# Substitutions in a minibinder against Mini-ribonuclease 3

The target is Mini-ribonuclease 3 from Eubacteriales.

Target sequence: MEKGVEEGLIRIIKETFSLAETDLKTYSPLTLAFIGDVVYDLIIRTLVVEQGNAPVNKLHKRVSSLVKASAQMELYHSIEDMLTEEELSIYKRGRNAKSFTTAKNASITEYRSATGLEALIGYLYLDNRLERVLELIKAGLERRSTGAEEKKKESNTQQQEIQQNDSEERG

Starting binder sequence: MKKLTEKEKREAKLRIGDLYFQAVMFYKKFIVYDAEADMDKNSQYYKEAMAIYAELVRNYKKAKKELEDHLNA

A model of the two together, with the target as the first chain:
């Protein structure tokens, strides 16, 4: 019973408000990012809220850690190998959208990457592919957690091997 | 002051909209979320983000004023 997912939120909205079909290929990447930002935020807030009731400031803090620009860039990097050529193209259009700042630092790189991810999410949502959005976000969140755990294990193992080798050499 | 064509007015309005959007989204992703995640406001990272935001706001205000001046000329 996947009728709601197969009908898609965007189709339900279009029917409810009698909206005409649109040609998404003519949309600017900033328009796609405009809606993709909200779609991503909605999904993350849903994941956080459904973990249980909590003071709203704690819920907001958890959401913020996942939707800030650096977190979105990390998520993109974790799913980059999953993207089709079409999806990668849309991401790049959003990332390469004209910048209106002369700054050339890490914050701008993070912002542009986040804009690329949001453009991709917005495109997929408007194209009635919310299941693909969820697949990408799920994979990205899982791979970030696995990657962090692997780095932590490697660091601890390397530290233990150094200490063990030193003891054996002295013994 | 040279009068703008209707095409130039439309292009200026689109650019102003893009400037507005970039400023708002940058503020959201770097100031709202980082400040509410207990970011160190004395950090170089935060200071650089605020400088970028200020530049985006200045560019928006400058573009908006330039169009308003041409429309009132």
């Amino acid at each position: 019973m996947e009728k709601g997912v197969e009908e898609g939120l965007i189709r339900i909205i279009k029917e409810t408000f009698s909206l005409a079909e649109t040609d998404l290929k003519t949309y600017s990447p900033l328009t796609l990012a405009f809606i993709g930002d909200v779609v991503y935020d909605l999904i993350i807030r849903t994941l956080v809220v459904e973990q249980g009731n909590a003071p709203v400031n704690k819920l907001h803090k958890r959401v913020s850690s996942l939707v800030k620009a650096s977190a979105q860039m990390e998520l993109y990097h974790s799913i980059e190998d999953m993207l089709t050529e079409e999806e990668l193209s849309i991401y790049k259009r959003g990332r390469n959208a004209k910048s209106f700042t002369t700054a050339k630092n890490a914050s701008i790189t993070e912002y542009r990457s986040a804009t690329g991810l949001e453009a991709l999410i917005g495109y997929l949502y408007l194209d009635n592919r919310l299941e693909r959005v969820l697949e990408l976000i799920k994979a990205g969140l899982e791979r970030r957690s696995t990657g962090a755990e692997e780095k932590k294990k490697e660091s601890n193992t390397q530290q233990q091997e150094i200490q063990q080798n030193d003891s054996e050499e002295r013994g | 002051m040279k009068k703008l064509t209707e095409k130039e007015k439309r292009e200026a309005k689109l650019r102003i909209g893009d400037l507005y959007f970039q400023a708002v989204m940058f503020y959201k992703k770097f100031i709202v979320y980082d400040a509410e995640a207990d970011m160190d406001k004395n950090s170089q990272y935060y200071k650089e983000a605020m400088a970028i935001y200020a530049e985006l706001v200045r560019n928006y205000k400058k573009a908006k004023k330039e169009l308003e001046d041409h429309l009132n000329a």

All structures and binding changes here are computational predictions, not experimental observations.

## Round 1: Met25→His

What does Met25→His in the binder's first helix do?

Prediction: The variant outperforms the start in silico and becomes the baseline. Methionine lies against target Asp37 and Tyr111; histidine hydrogen-bonds to target Tyr111 and Glu118 and touches Thr115, suggesting that this site rewards a polar ring. Binder Lys29 also gains hydrogen bonds to target Gln72 and the Val67 and Ala69 backbone.

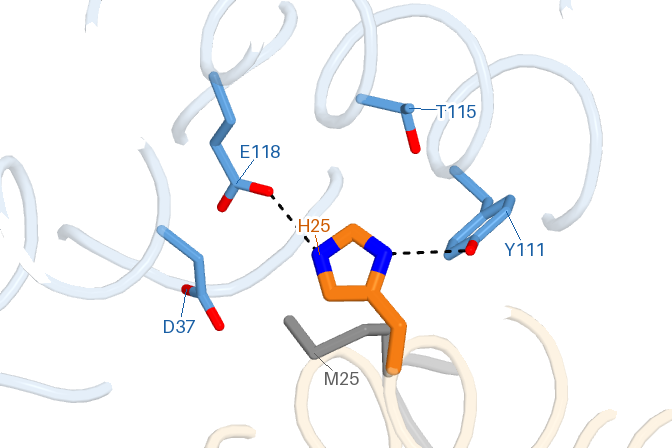
Met25→His (old side chain gray, new orange) with target Asp37, Tyr111, Thr115 and Glu118 in blue. The close-ups each come from a single predicted structure, whose polar contacts are dashed; the discussion ignores those that don't recur across predictions.

## Round 2: Phe30→Leu, Asp34→Asn

How do Phe30→Leu and Asp34→Asn, further along that helix, fare?

Prediction: They far outperform the baseline in silico and are carried forward. The smaller leucine keeps phenylalanine's contacts with target Ala69, Ser107 and Tyr111, while asparagine gives up a salt bridge to target Lys68. Nearby binder contacts shift from target Asp41 and His60 toward Lys61, Ser64 and Ser65. The helix may sit better, but neither substitution can be credited alone.

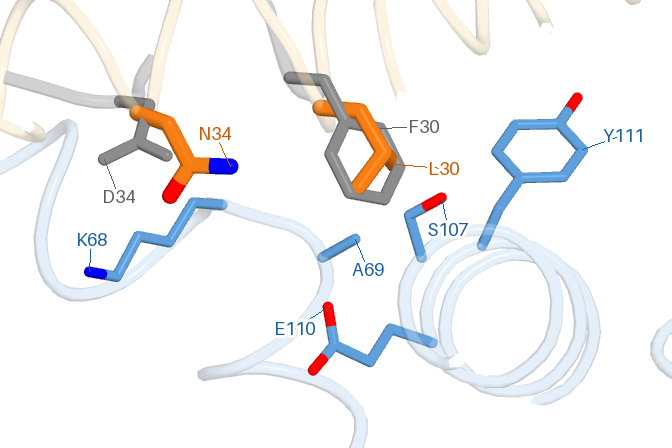
Phe30→Leu and Asp34→Asn with target Lys68, Ala69, Ser107 and Tyr111.

## Round 3: Glu48→Trp, Glu55→Gly

What follows from Glu48→Trp and Glu55→Gly in the second helix?

Prediction: This pair underperforms in silico and is dropped. Tryptophan rests on target Asn105, which glutamate only grazed, but glycine loses the hydrogen bonds to target Thr101 and the Thr102 backbone. That loss, or glycine's tendency to destabilize helices, may be responsible.

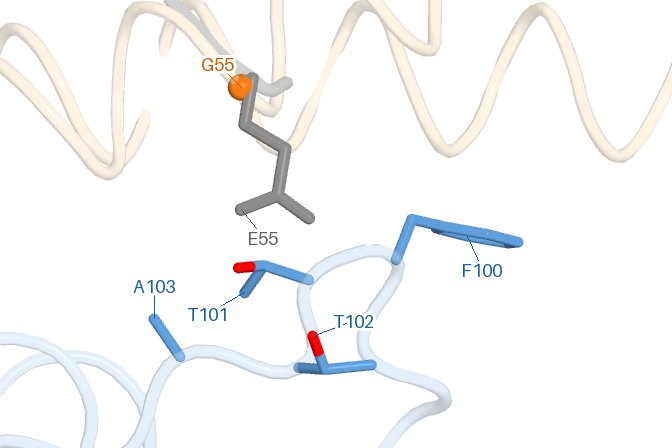
Glu55→Gly beside target residues Phe100 to Ala103.

## Round 4: Glu48→Ser, Ile52→Tyr

How does the second helix respond to Glu48→Ser with Ile52→Tyr?

Prediction: In silico, the variant underperforms, so the baseline stays. Position 48 remains peripheral. Tyrosine keeps isoleucine's contact with target Thr101 but trades Ala103 for Ile108. Packing on target Lys61, Ser65 and Phe100 also diminishes, perhaps because the larger ring shifts the binder.

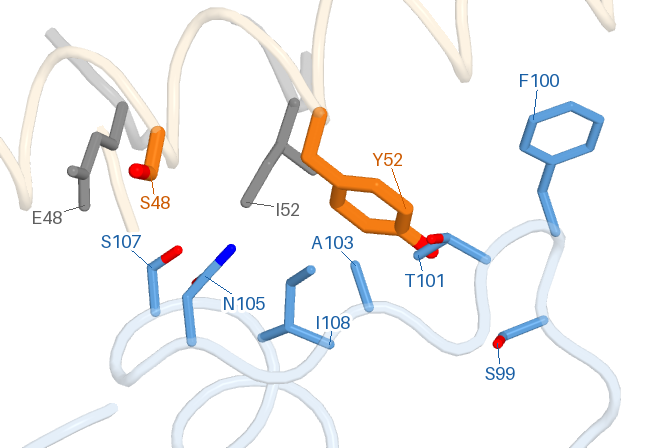
Glu48→Ser and Ile52→Tyr with target Thr101, Ala103, Asn105 and Ile108.

## Round 5: Phe21→Arg, Glu36→Ile

What happens with Phe21→Arg and Glu36→Ile in the first helix?

Prediction: The design greatly underperforms in silico and is discarded. In the baseline, binder Phe21 nestles against target Leu30, Ala33 and Phe34, and binder Glu36 hydrogen-bonds to target Ser64. A charge probably suits that hydrophobic patch poorly, but the variant cannot be placed reliably, leaving its contacts unknown.

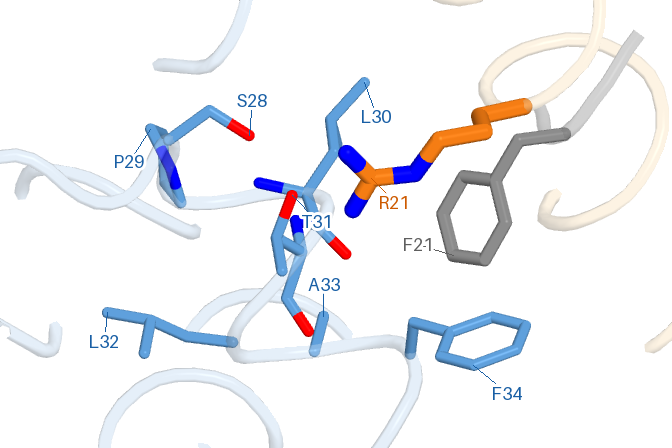
Phe21→Arg laid onto the baseline's pose, near target Leu30, Ala33 and Phe34.

## Round 6: Lys28→His, Glu36→His, Tyr45→Asn

How do Lys28→His, Glu36→His and Tyr45→Asn, spanning both helices, compare with the baseline?

Prediction: They underperform it in silico and are not kept. Position 28 loses its salt bridge to target Asp37, position 36 moves from target Ser64 to His60, and position 45 gives up target Glu110 and most contact with Ser107. Binder Asp38 also loses its salt bridge to target Lys61. Reduced polar pairing is a plausible cause.

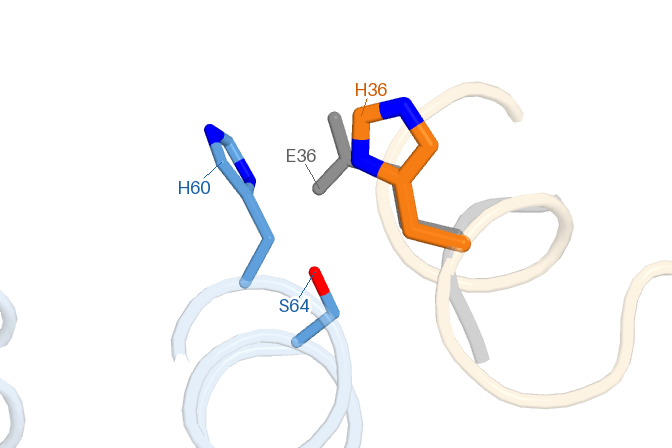
Glu36→His with target His60 and Ser64.

## Round 7: Glu36→Asp

What does shortening a side chain through Glu36→Asp do?

Prediction: The variant roughly matches the baseline in silico and is not adopted. A hydrogen bond to target Ser64 gives way to bonding and packing with His60, apparently an even exchange.

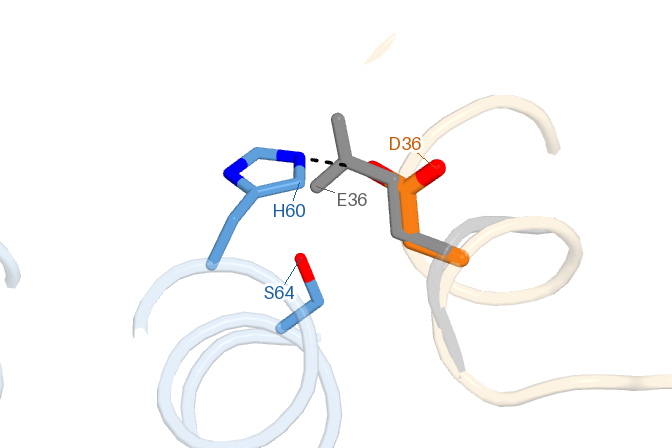
Glu36→Asp with target His60 and Ser64.

## Round 8: Asp18→Ser, Leu19→Thr, His25→Tyr

Where do the first-helix substitutions Asp18→Ser, Leu19→Thr and His25→Tyr leave the design?

Prediction: It underperforms by a wide margin in silico, and the baseline stands. Serine loses aspartate's contact with target Leu30 and only brushes Phe100, which threonine still touches. Tyrosine reaches target Asp37 and retains the hydrogen bond to Glu118, but not to Tyr111. Both thinner packing and the bulkier ring could contribute.

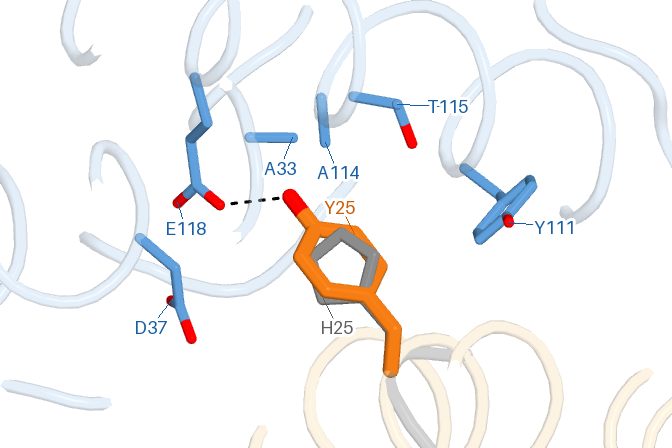
His25→Tyr with target Asp37, Tyr111, Thr115 and Glu118.

## Round 9: Lys13→Leu, Glu36→Ile, Ala63→Ser

What is the effect of Lys13→Leu, Glu36→Ile and Ala63→Ser?

Prediction: The trio severely underperforms in silico and is set aside, with no dependable model of the complex. Isoleucine cannot reproduce glutamate's hydrogen bond to target Ser64. Binder Lys13 and Ala63, on different helices, make no lasting target contact in the baseline, so contacts hardly explain so large a drop.

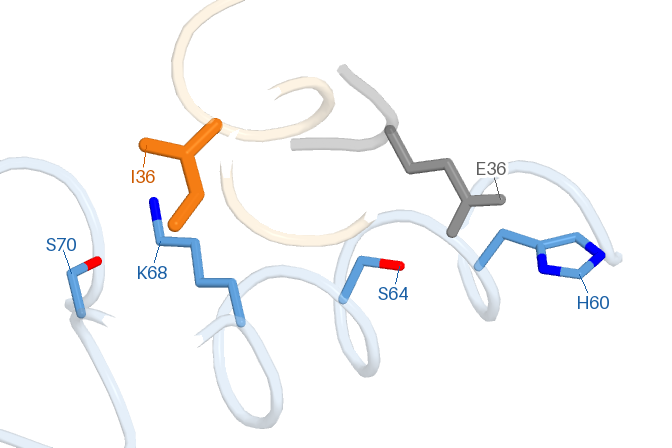
Glu36→Ile laid onto the baseline's pose, near target His60, Ser64 and Lys68.

## Round 10: Asn34→Ser, Ala37→Leu

How do Asn34→Ser and Ala37→Leu play out at the first helix's end?

Prediction: The baseline outperforms them in silico and remains. Position 34 still only skims target Lys68, while leucine loses alanine's contact with target Ser65. Binder Glu36 and Asp38 lose their bonds to target Ser64 and Lys61, respectively. Despite new hydrogen bonds elsewhere, this end seems to fit less closely.

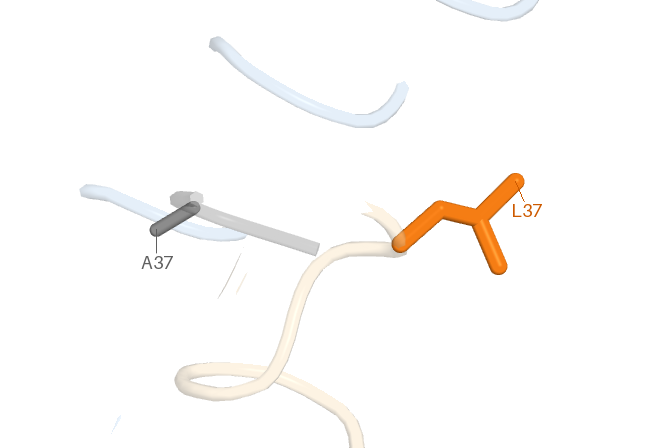
Ala37→Leu, with the old binder laid onto the new pose and no target residue near enough to draw.

## Round 11: Gln22→Lys, Phe26→His, Glu36→Asp

What comes of combining Gln22→Lys, Phe26→His and Glu36→Asp in the first helix?

Prediction: The combination heavily underperforms in silico and is dropped; its placement is uncertain. Baseline Gln22 hydrogen-bonds to the target's Lys98 and Phe100 backbone, and binder Phe26 leans on target Ile108 and Tyr111. Since Glu36→Asp alone is neutral, suspicion falls on the added charge at 22 or the more polar ring at 26.

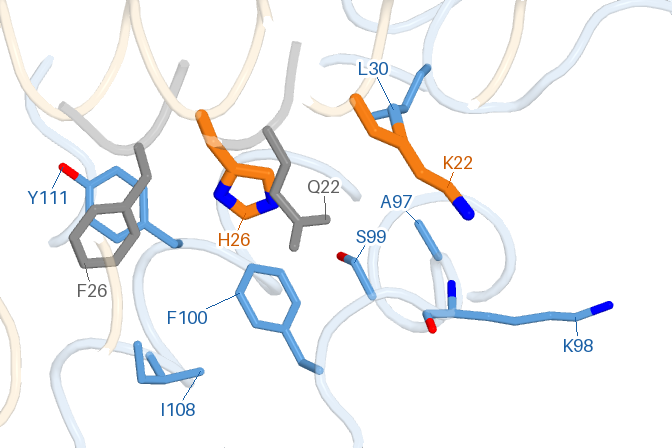
Gln22→Lys and Phe26→His with target Lys98, Phe100, Ile108 and Tyr111.

## Round 12: Lys28→Arg, Glu48→Asp

How do the charge-preserving Lys28→Arg and Glu48→Asp fare?

Prediction: The result is a near tie in silico, leaving the baseline unchanged. Arginine maintains the salt bridge to target Asp37, and aspartate, like glutamate, scarcely reaches target Asn105.

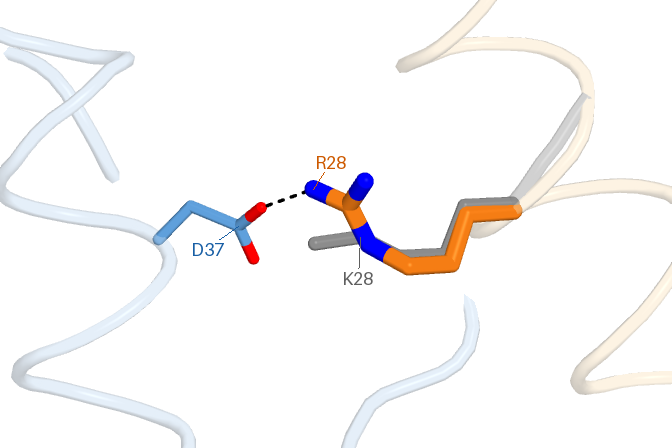
Lys28→Arg with target Asp37.

## Round 13: Gln22→Met, Lys28→Arg, Tyr45→Lys

What do Gln22→Met, Lys28→Arg and Tyr45→Lys do together?

Prediction: They outperform the baseline in silico, and all are carried forward. Methionine gives up glutamine's hydrogen bonds but still lies against target Phe100 and Tyr111, aromatic neighbors suited to a nonpolar chain. Arginine keeps the bridge to target Asp37. Lysine replaces tyrosine's packing and hydrogen bond with a salt bridge to target Glu110. Given round 12, positions 22 and 45 are the likelier contributors, though neither is isolated.

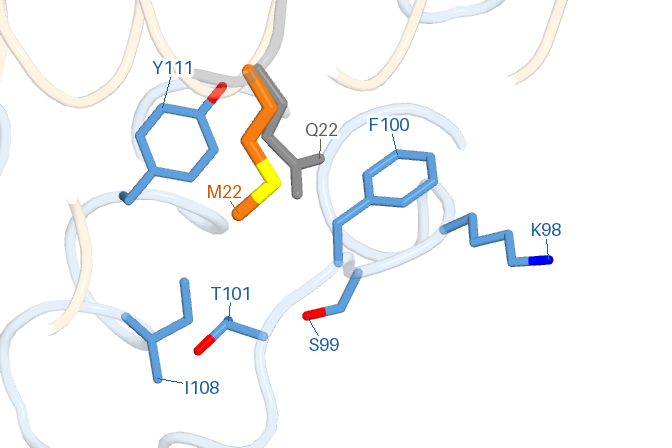
Gln22→Met with target Lys98, Phe100 and Tyr111.

## Round 14: Asp18→Tyr, His25→Trp

How does the first helix take Asp18→Tyr and His25→Trp?

Prediction: In silico, this design underperforms sharply and is not retained. Tyrosine preserves contact with target Leu30 and Phe100. Tryptophan reaches target Asp37 and still bonds to Glu118, but loses the Tyr111 hydrogen bond and Thr115 contact. Binder Lys29 also loses its packing on target Ala69 and bond to Gln72. As in round 8, a larger ring at 25 may disturb this polar network.

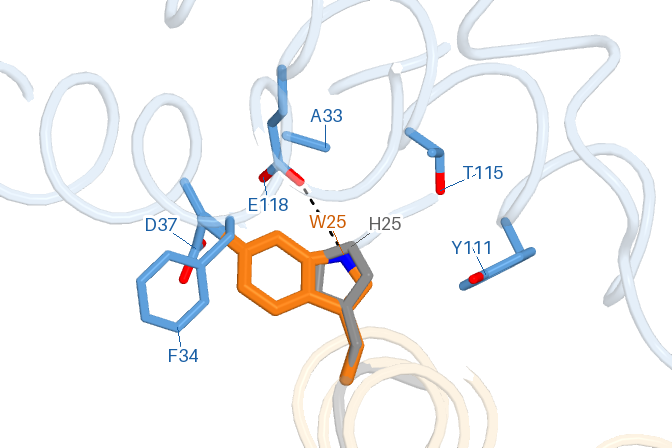
His25→Trp with target Asp37, Tyr111, Thr115 and Glu118.

## Round 15: Ile52→Tyr

What does Ile52→Tyr do on its own?

Prediction: It underperforms in silico, so isoleucine stays. Contact again moves from target Ala103 to Ile108. Binder Asp18 leaves target Phe100 for Lys98, and binder Met22 leaves target Tyr111 for Leu30, suggesting that the ring's bulk rearranges packing beyond its own site.

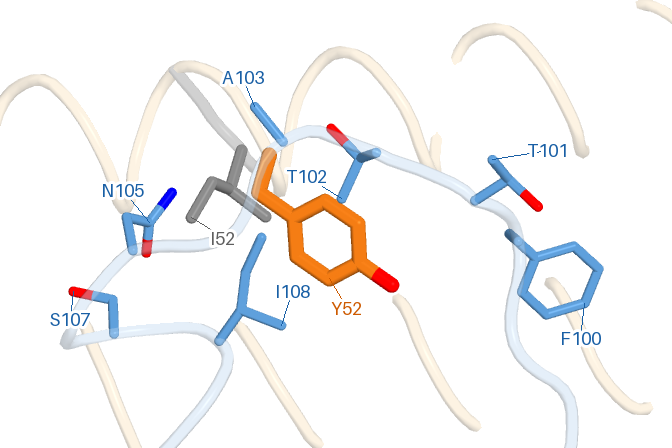
Ile52→Tyr with target Thr101, Ala103 and Ile108.

## Round 16: Glu36→Trp, Lys45→Asn

What results from Glu36→Trp and Lys45→Asn, on either side of the binder's loop?

Prediction: The pair underperforms in silico and is left out. Tryptophan exchanges the hydrogen bond to target Ser64 for packing on Asn57 and His60, while neutral asparagine loses the salt bridge to target Glu110. The new packing apparently cannot offset these losses.

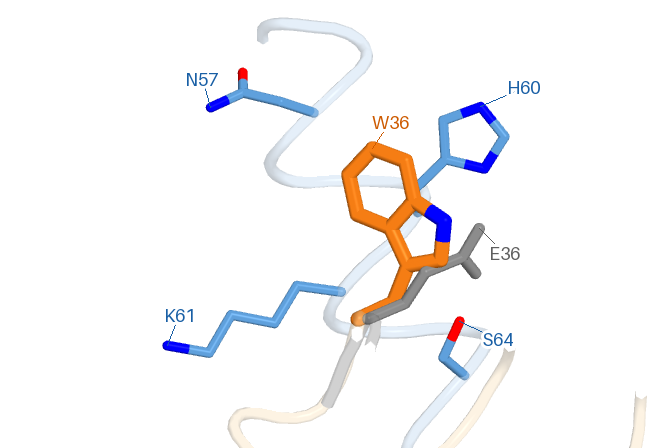
Glu36→Trp with target Asn57, His60, Lys61 and Ser64.

## What this target wants from a binder

The best design comes from round 13 and far outperforms the start in silico, with a confidently modelled interface. It carries Gln22→Met, Met25→His, Lys28→Arg, Phe30→Leu, Asp34→Asn and Tyr45→Lys.

Final binder sequence: MKKLTEKEKREAKLRIGDLYFMAVHFYRKLIVYNAEADMDKNSQKYKEAMAIYAELVRNYKKAKKELEDHLNA

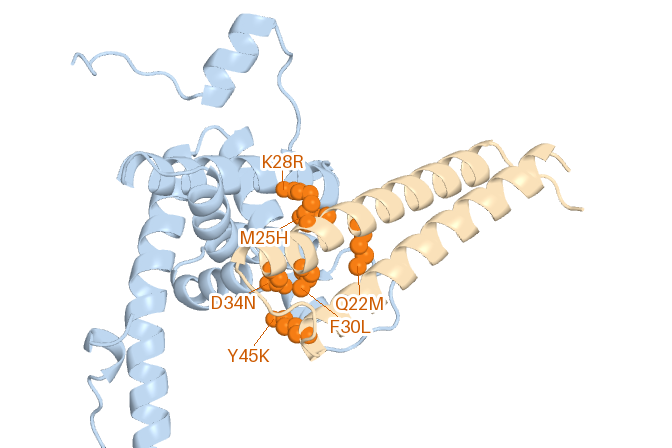
The final complex, target pale blue and binder pale orange, with substituted side chains as orange spheres.

The predictions favor a nonpolar face on the first helix: binder Phe21 against target Leu30 and Phe34, and binder Met22, Phe26 and Leu30 around target Tyr111. Alongside it, they favor histidine at 25, bonding to target Tyr111 and Glu118, and positive side chains at 28, 29 and 45 facing target Asp37, Glu118 and Glu110.

Near the binder's loop, the preferred designs keep either acidic residue at 36, small Ala37, and Asp38 paired with target Lys61. Binder Ile52 and Glu55 hold the target's Thr101 to Ala103 loop.

The predictions disfavor tyrosine at 52. Less certainly, because these substitutions come in groups, they also argue against larger rings at 25, positive charge at 21 or 22, nonpolar residues at 36, asparagine at 45 and glycine at 55.